A tryptophan on a surface loop marks this site on an arthropod thioredoxin, alongside a glycine-proline pair and a serine-valine-methionine stretch.

Target sequence: MTHHVKDNDDLEAKLTEAGTNLVVIDFYATWCGPCKMIAPKLEELAQAHPEIVFLKVDVDECEDVAAAYEISVMPTFVFIKEKKKLTSFSGSNFDKLKEVVLTHK

Starting minibinder, 84 residues: MSRREHRRLYRRYRREILRRVREKGVENPEQLELIEELLRLMGRLPSNQEQVYEDFQAILEMGEEEAIRNLKYAIRVYGRILAR

The two are predicted to dock like this:
Amino acid sequence: MTHHVKDNDDLEAKLTEAGTNLVVIDFYATWCGPCKMIAPKLEELAQAHPEIVFLKVDVDECEDVAAAYEISVMPTFVFIKEKKKLTSFSGSNFDKLKEVVLTHK
Amino acid sequence: MSRREHRRLYRRYRREILRRVREKGVENPEQLELIEELLRLMGRLPSNQEQVYEDFQAILEMGEEEAIRNLKYAIRVYGRILAR
């Protein structure tokens, strides 16, 4: 199940709650067609991996979070463990998203 | 990184990006202008050239309308970084 991040404090709380579990952040915008198209597949992946924390950040609603992560293209997926960024990539390549999730879970 | 190494990296990335632009058949004048603008920003950025290169790779896989929107967003982000 994915969580829609409300602000920077909400993100920080979710990162803390994740403990040692993988966190996947989907940075998106409502004007981004590919973001909309991958969203149901992302939700399906989240249901298949209930221990992974899947977060969504709207870059227009959370400009400070997007700036802190230096987001420049949508969608961008950021992978975090124990509050440290493992990797990130941009674009709506679901096969790559699955591969990176399985590599780091 | 030295200025010489920075210029060499920039020239390599620019060459590869322009090759991909030709391969994809990008012809829209607005998209081409935005591509050149982002390339110019990449040349001025002290340490973000690899990220800009990766952004281009992602953008060049998008459809025309989405590419234009993402180019505009990226230009704004990197413009703010240069202003720091």

All structures and binding effects here are computed predictions, not measurements. Mutations are in the binder, and each variant is compared with the template, the best design so far.

Problem. True or false: E66Y/Y73T weakens predicted binding.

Solution. True, it is predicted to weaken. In the template's fourth helix, E66 hydrogen-bonds to the backbone of target G33, while Y73 rests against target W31, V59, S72 and M74. The variant cannot be placed reliably, and neither mutation can be blamed alone.

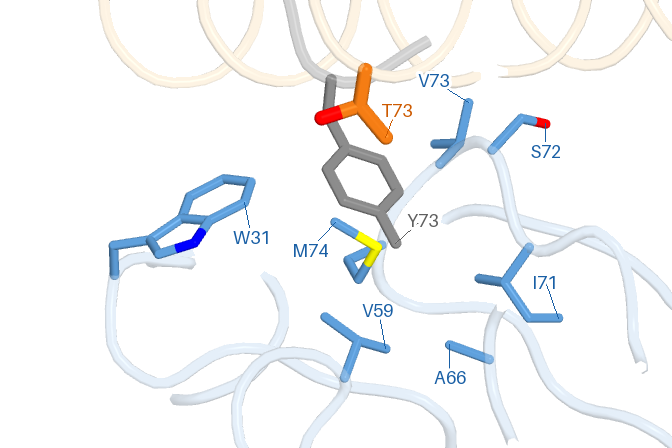
Y73T near target W31, V59, S72 and M74, with the old side chain gray, the new orange and target residues blue. Dashes in these pictures mark polar contacts in a single prediction; only those that persist from model to model count as bonds in the text.

Problem. Could E66D give the binder a tighter modelled hold?

Solution. Yes, a far tighter one is predicted. Both acids hydrogen-bond to the backbone of target G33 and touch P34. Aspartate, one carbon shorter, may make that bond with less flexibility to lose. E66D enters the template.

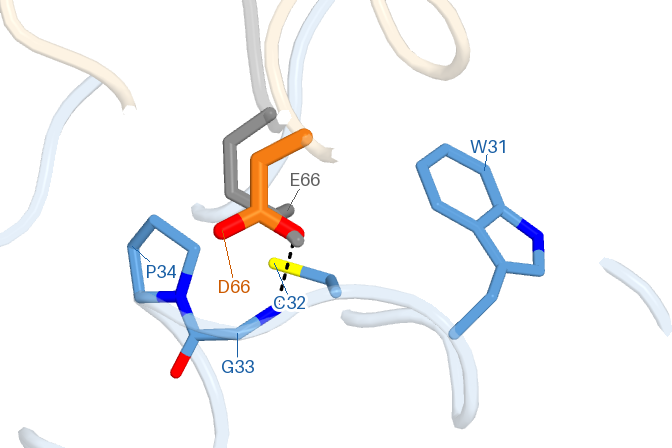
E66D beside target G33 and P34.

Problem. Assess whether Y78L damages predicted binding.

Solution. It does; computed binding suffers. Y78, in helix 4, lies against target S72 and hydrogen-bonds to it. Leucine lacks the hydroxyl and only grazes the serine, which probably explains the loss.

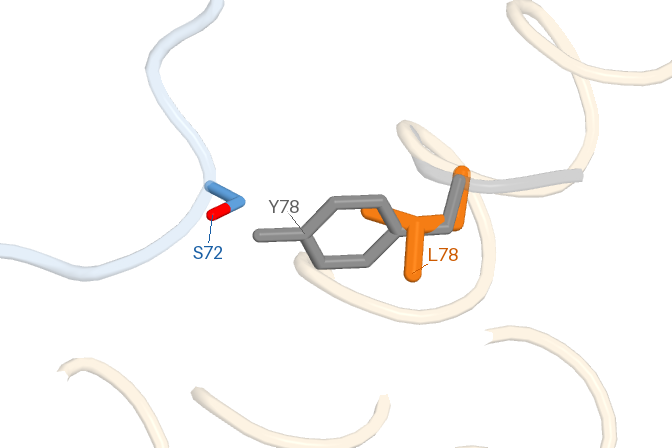
Y78L beside target S72.

Problem. Assess whether the Y73M variant is likely to gain or lose affinity.

Solution. A large loss is predicted. Methionine keeps target S72 and M74 and reaches I71, but gives up W31 and V59, suggesting that the aromatic ring is needed to span this patch. New links elsewhere, including a salt bridge from binder R84 to target E70, do not compensate.

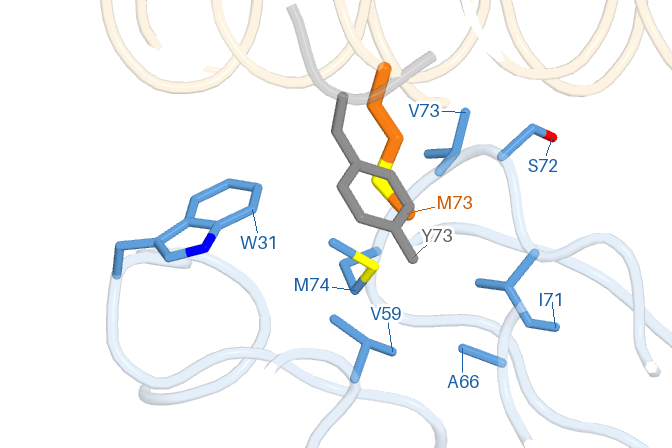
Y73M among target W31, V59, I71, S72 and M74.

Problem. True or false: D66L/A74L makes a weaker predicted binder.

Solution. True, modelled binding is far weaker. No dependable arrangement emerges. Leucine cannot reproduce the hydrogen bond from D66 to target G33, and replacing the small A74 may crowd target S72.

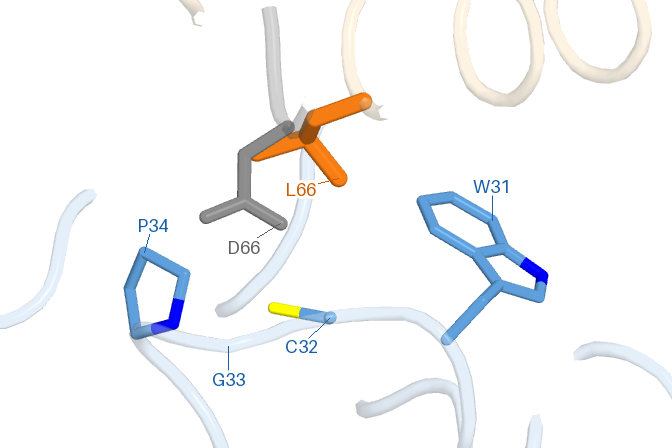
D66L near target G33 and P34.

Problem. Could A58V/R69K tighten the computed hold?

Solution. Yes, the predicted hold tightens. In helix 3, V58 keeps alanine's contact with target S90 and adds the hydrophobic V73. K69 stays against target W31 without arginine's hydrogen bond to its backbone. Binder Q51 gains hydrogen bonds to target E70 and S72, and binder N70 reaches target V73. Both mutations are carried forward, their separate contributions unknown.

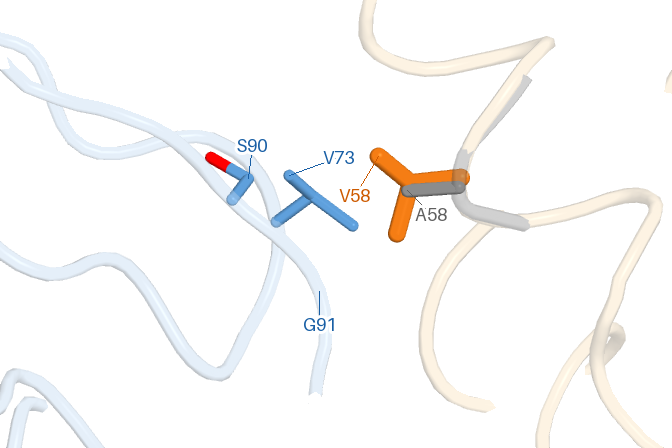
A58V beside target V73 and S90.

Problem. Assess whether D55H/N70I harms modelled binding.

Solution. It does; predicted binding declines. H55, in helix 3, preserves aspartate's contacts with target S72 and V73. I70, in helix 4, forfeits asparagine's hydrogen bond to the backbone of target M74, and binder Q51 loses its bond to target S72. Either mutation could be responsible.

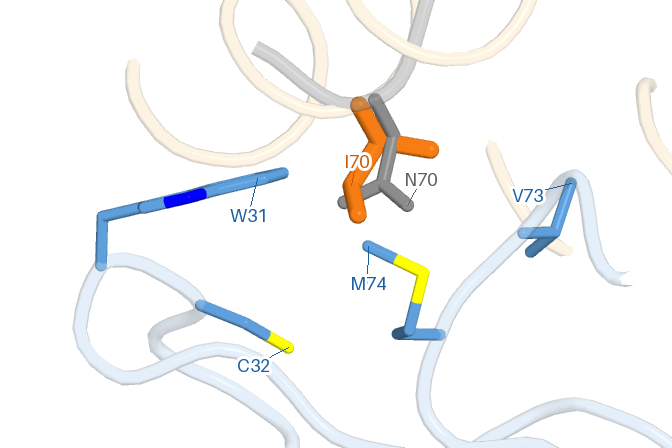
N70I among target W31, V73 and M74.

Problem. Is the I59F/Y73A variant expected to gain or lose affinity?

Solution. It is expected to lose a great deal. The binder docks differently: position 59 moves from target V73 to W31, and A73 merely brushes target W31 and D60. Removing the tyrosine plausibly removes an anchor, though the bulkier F59 may contribute.

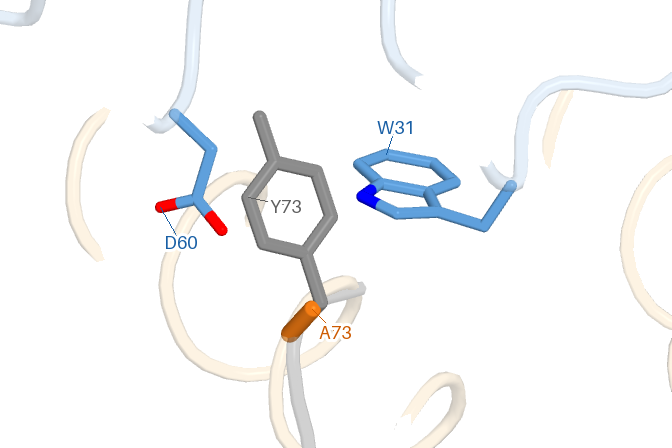
Y73A near target W31 and D60, with the old binder laid onto the new pose.

Problem. True or false: V58R/N70G lowers computed affinity.

Solution. True, the predicted drop is large. R58 still meets target V73 and S90, but G70 loses the bond to target M74 and hardly reaches W31. Binder Q51 and I59 also lose contacts. Glycine may leave a gap and loosen the helix, although its effect is not isolated.

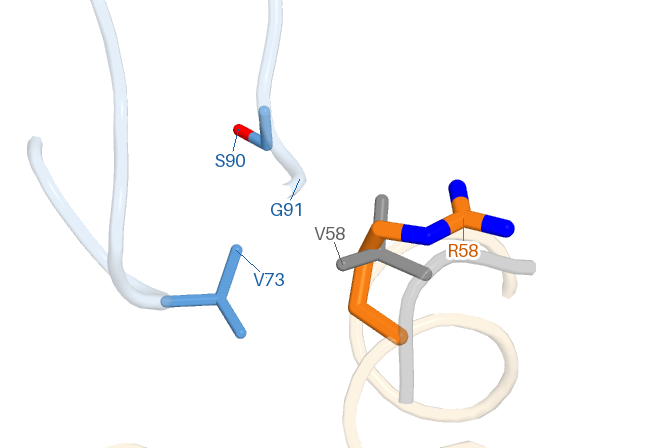
V58R beside target V73 and S90.

Problem. Could M62W/N70W give a firmer predicted grip?

Solution. No, the modelled grip is much looser. In the template, loop residue M62 touches target P34, and N70 fits against target W31, V73 and M74. Two tryptophans may be too bulky here, but the variant's placement is too uncertain to tell.

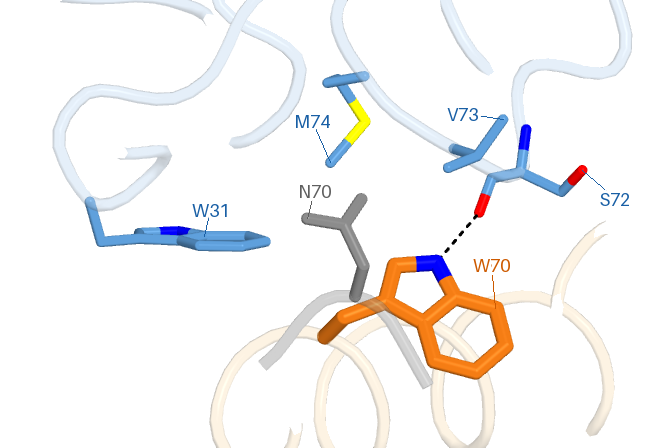
N70W near target W31, V73 and M74.

Problem. Assess whether D66I/K69I impairs predicted binding.

Solution. It does; computed binding suffers badly. The isoleucines maintain contact with target P34 and W31 respectively, but the hydrogen bond to target G33 disappears. Hydrophobic contact seems a poor substitute for these charged side chains.

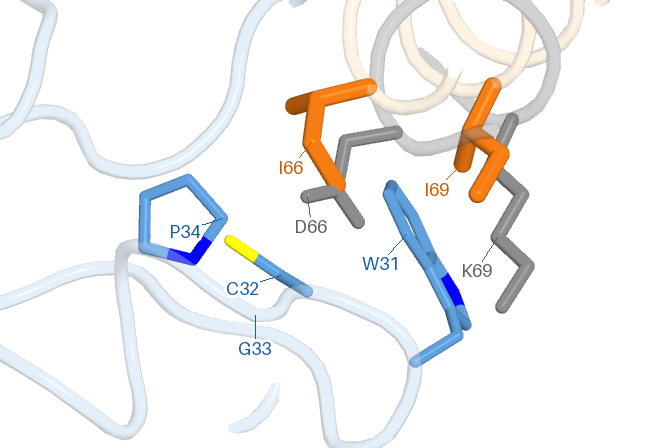
D66I/K69I beside target W31, G33 and P34.

Problem. Assess whether the V52I/M62F variant is likely to gain or lose affinity.

Solution. A gain is predicted. Position 52, in helix 3, has no consistent target contact before or after. F62 meets target P34 as methionine does, while binder Q51 loses its hydrogen bonds. Aromatic rings often stack well on proline, but the contacts leave the gain unexplained. Both mutations join the template.

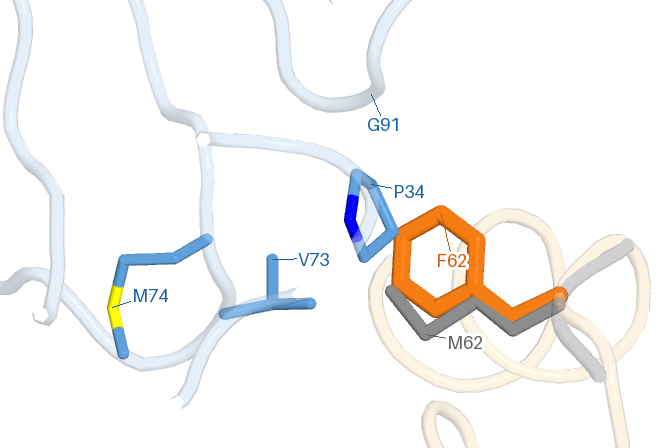
M62F near target P34, V73 and M74.

Problem. True or false: D66V weakens modelled binding.

Solution. True, it is predicted to be weaker. Valine touches target P34 but cannot hydrogen-bond to G33, which points to a need for a polar acceptor here. The salt bridge from binder R76 to target D60 also goes.

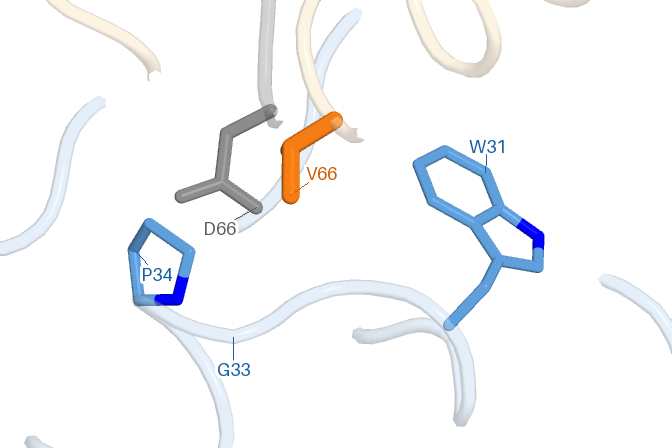
D66V beside target G33 and P34.

Problem. Could Y73N/V77S strengthen the predicted hold?

Solution. No, the computed hold loosens greatly. The binder shifts, with N73 trading tyrosine's broad patch for target D60, and position 77 moving from target S72 to W31. Binder Y78 loses its bond to target S72. The smaller polar pair probably cannot keep helix 4 seated.

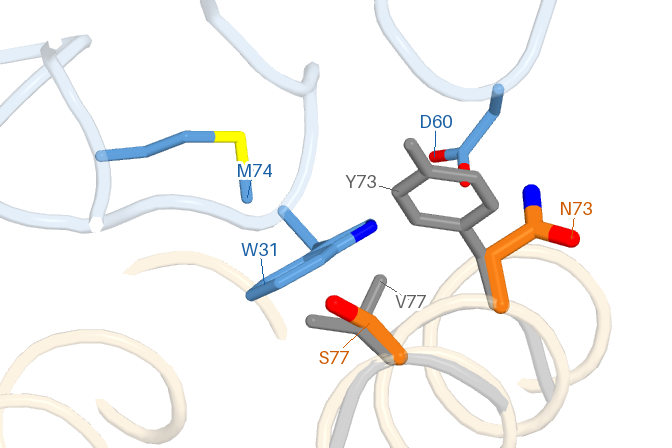
Y73N/V77S near target W31, D60 and M74, with the old binder laid onto the new pose.

Problem. Assess whether A74G damages computed binding.

Solution. It doesn't; predicted binding is stable. Alanine and glycine both only skim target S72, so the methyl group apparently adds little. The template keeps A74.

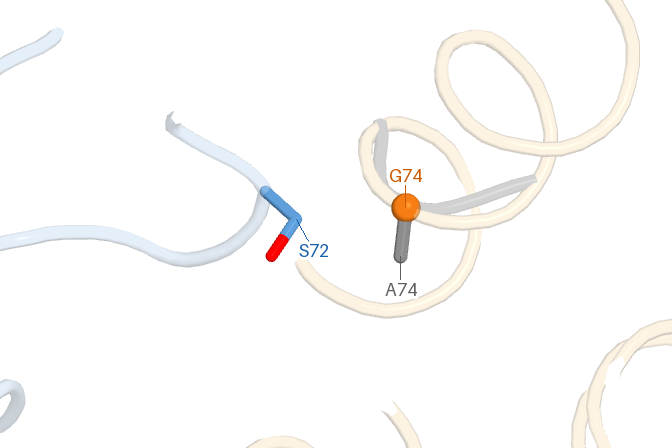
A74G beside target S72.

Problem. Is the F62M/Y78K variant expected to gain or lose affinity?

Solution. Likely neither; predicted affinity holds. M62 still touches target P34, while K78 loses tyrosine's hydrogen bond to target S72. Binder Q51 regains bonds to target E70 and S72, perhaps offsetting that loss. The template is unchanged.

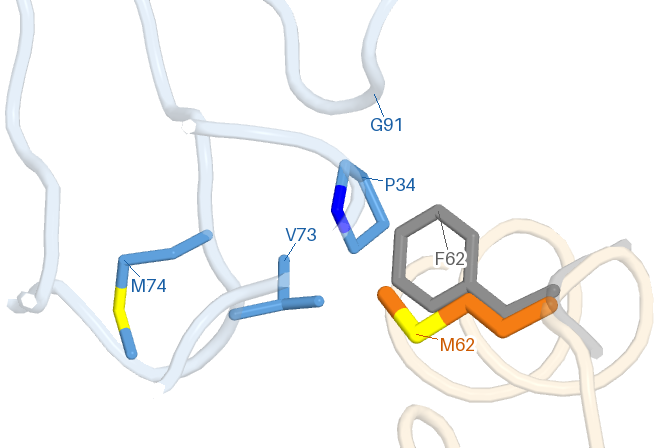
F62M near target P34, V73 and M74.

Problem. True or false: D55K/K69M makes a weaker predicted binder.

Solution. True, modelled binding falls sharply. K55 reverses the charge and hydrogen-bonds to target S90 instead of S72. M69 remains against target W31, and binder N70 parts from target V73. The lost serine bond is a plausible cause, though methionine may share the blame.

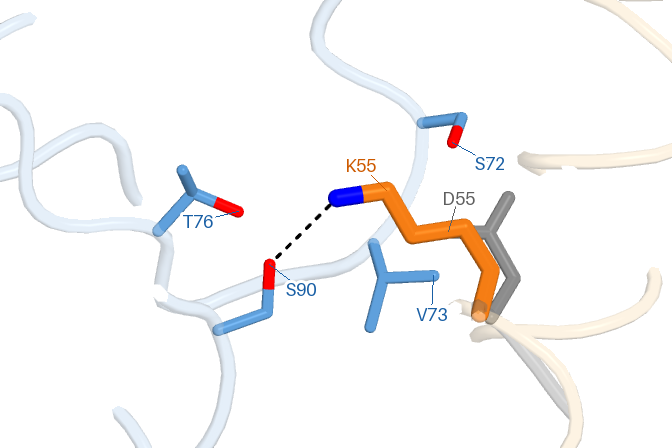
D55K among target S72, V73 and S90.

Problem. Could N70L/G79E give a tighter modelled hold?

Solution. No, the predicted hold stays similar. L70 exchanges the hydrogen bond to target M74 for nonpolar contact with W31 and M74, possibly an even trade. Position 79 makes no lasting target contact either way. Neither mutation is kept.

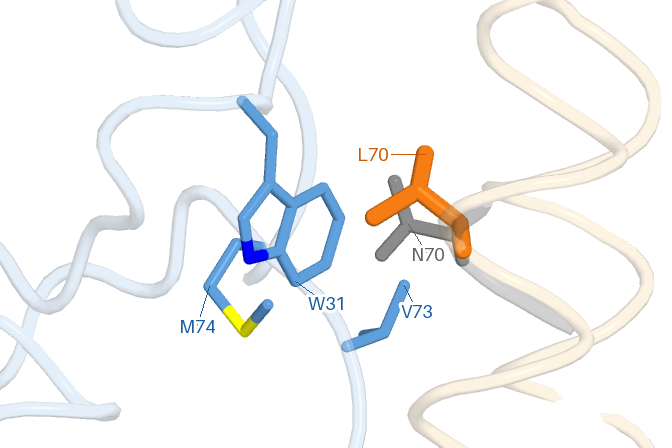
N70L among target W31, V73 and M74.

The best design carries V52I/A58V/M62F/E66D/R69K and is predicted to bind far better than the start: MSRREHRRLYRRYRREILRRVREKGVENPEQLELIEELLRLMGRLPSNQEQIYEDFQVILEFGEEDAIKNLKYAIRVYGRILAR

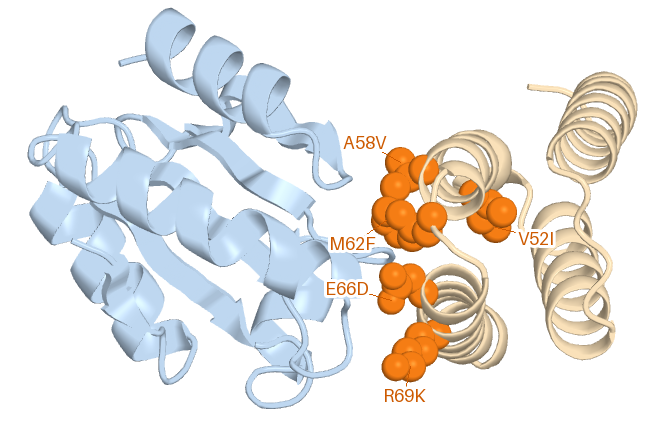
The final complex, with the target pale blue, the binder pale orange and side chains that differ from the start as orange spheres.

The predictions favor a binder built around Y73, whose ring spans target W31, V59, S72 and M74, and D66, a short acceptor for the backbone of target G33. Every variant replacing either fares worse. They also favor hydrogen bonds to target S72 from binder D55 and Y78, although one paired variant tolerates losing the latter.

Around this core, the preferred combination places binder V58 by target S90, I59 on target V73, F62 on target P34 and K69 along target W31. Binder position 70 accepts asparagine or, in one pairing, leucine, and position 74 accepts alanine or glycine. Avoid hydrophobic residues at binder position 66 and nonaromatic ones at 73. On the evidence of paired mutations only, also avoid lysine at 55, glycine, isoleucine or tryptophan at 70, and bulk at 74.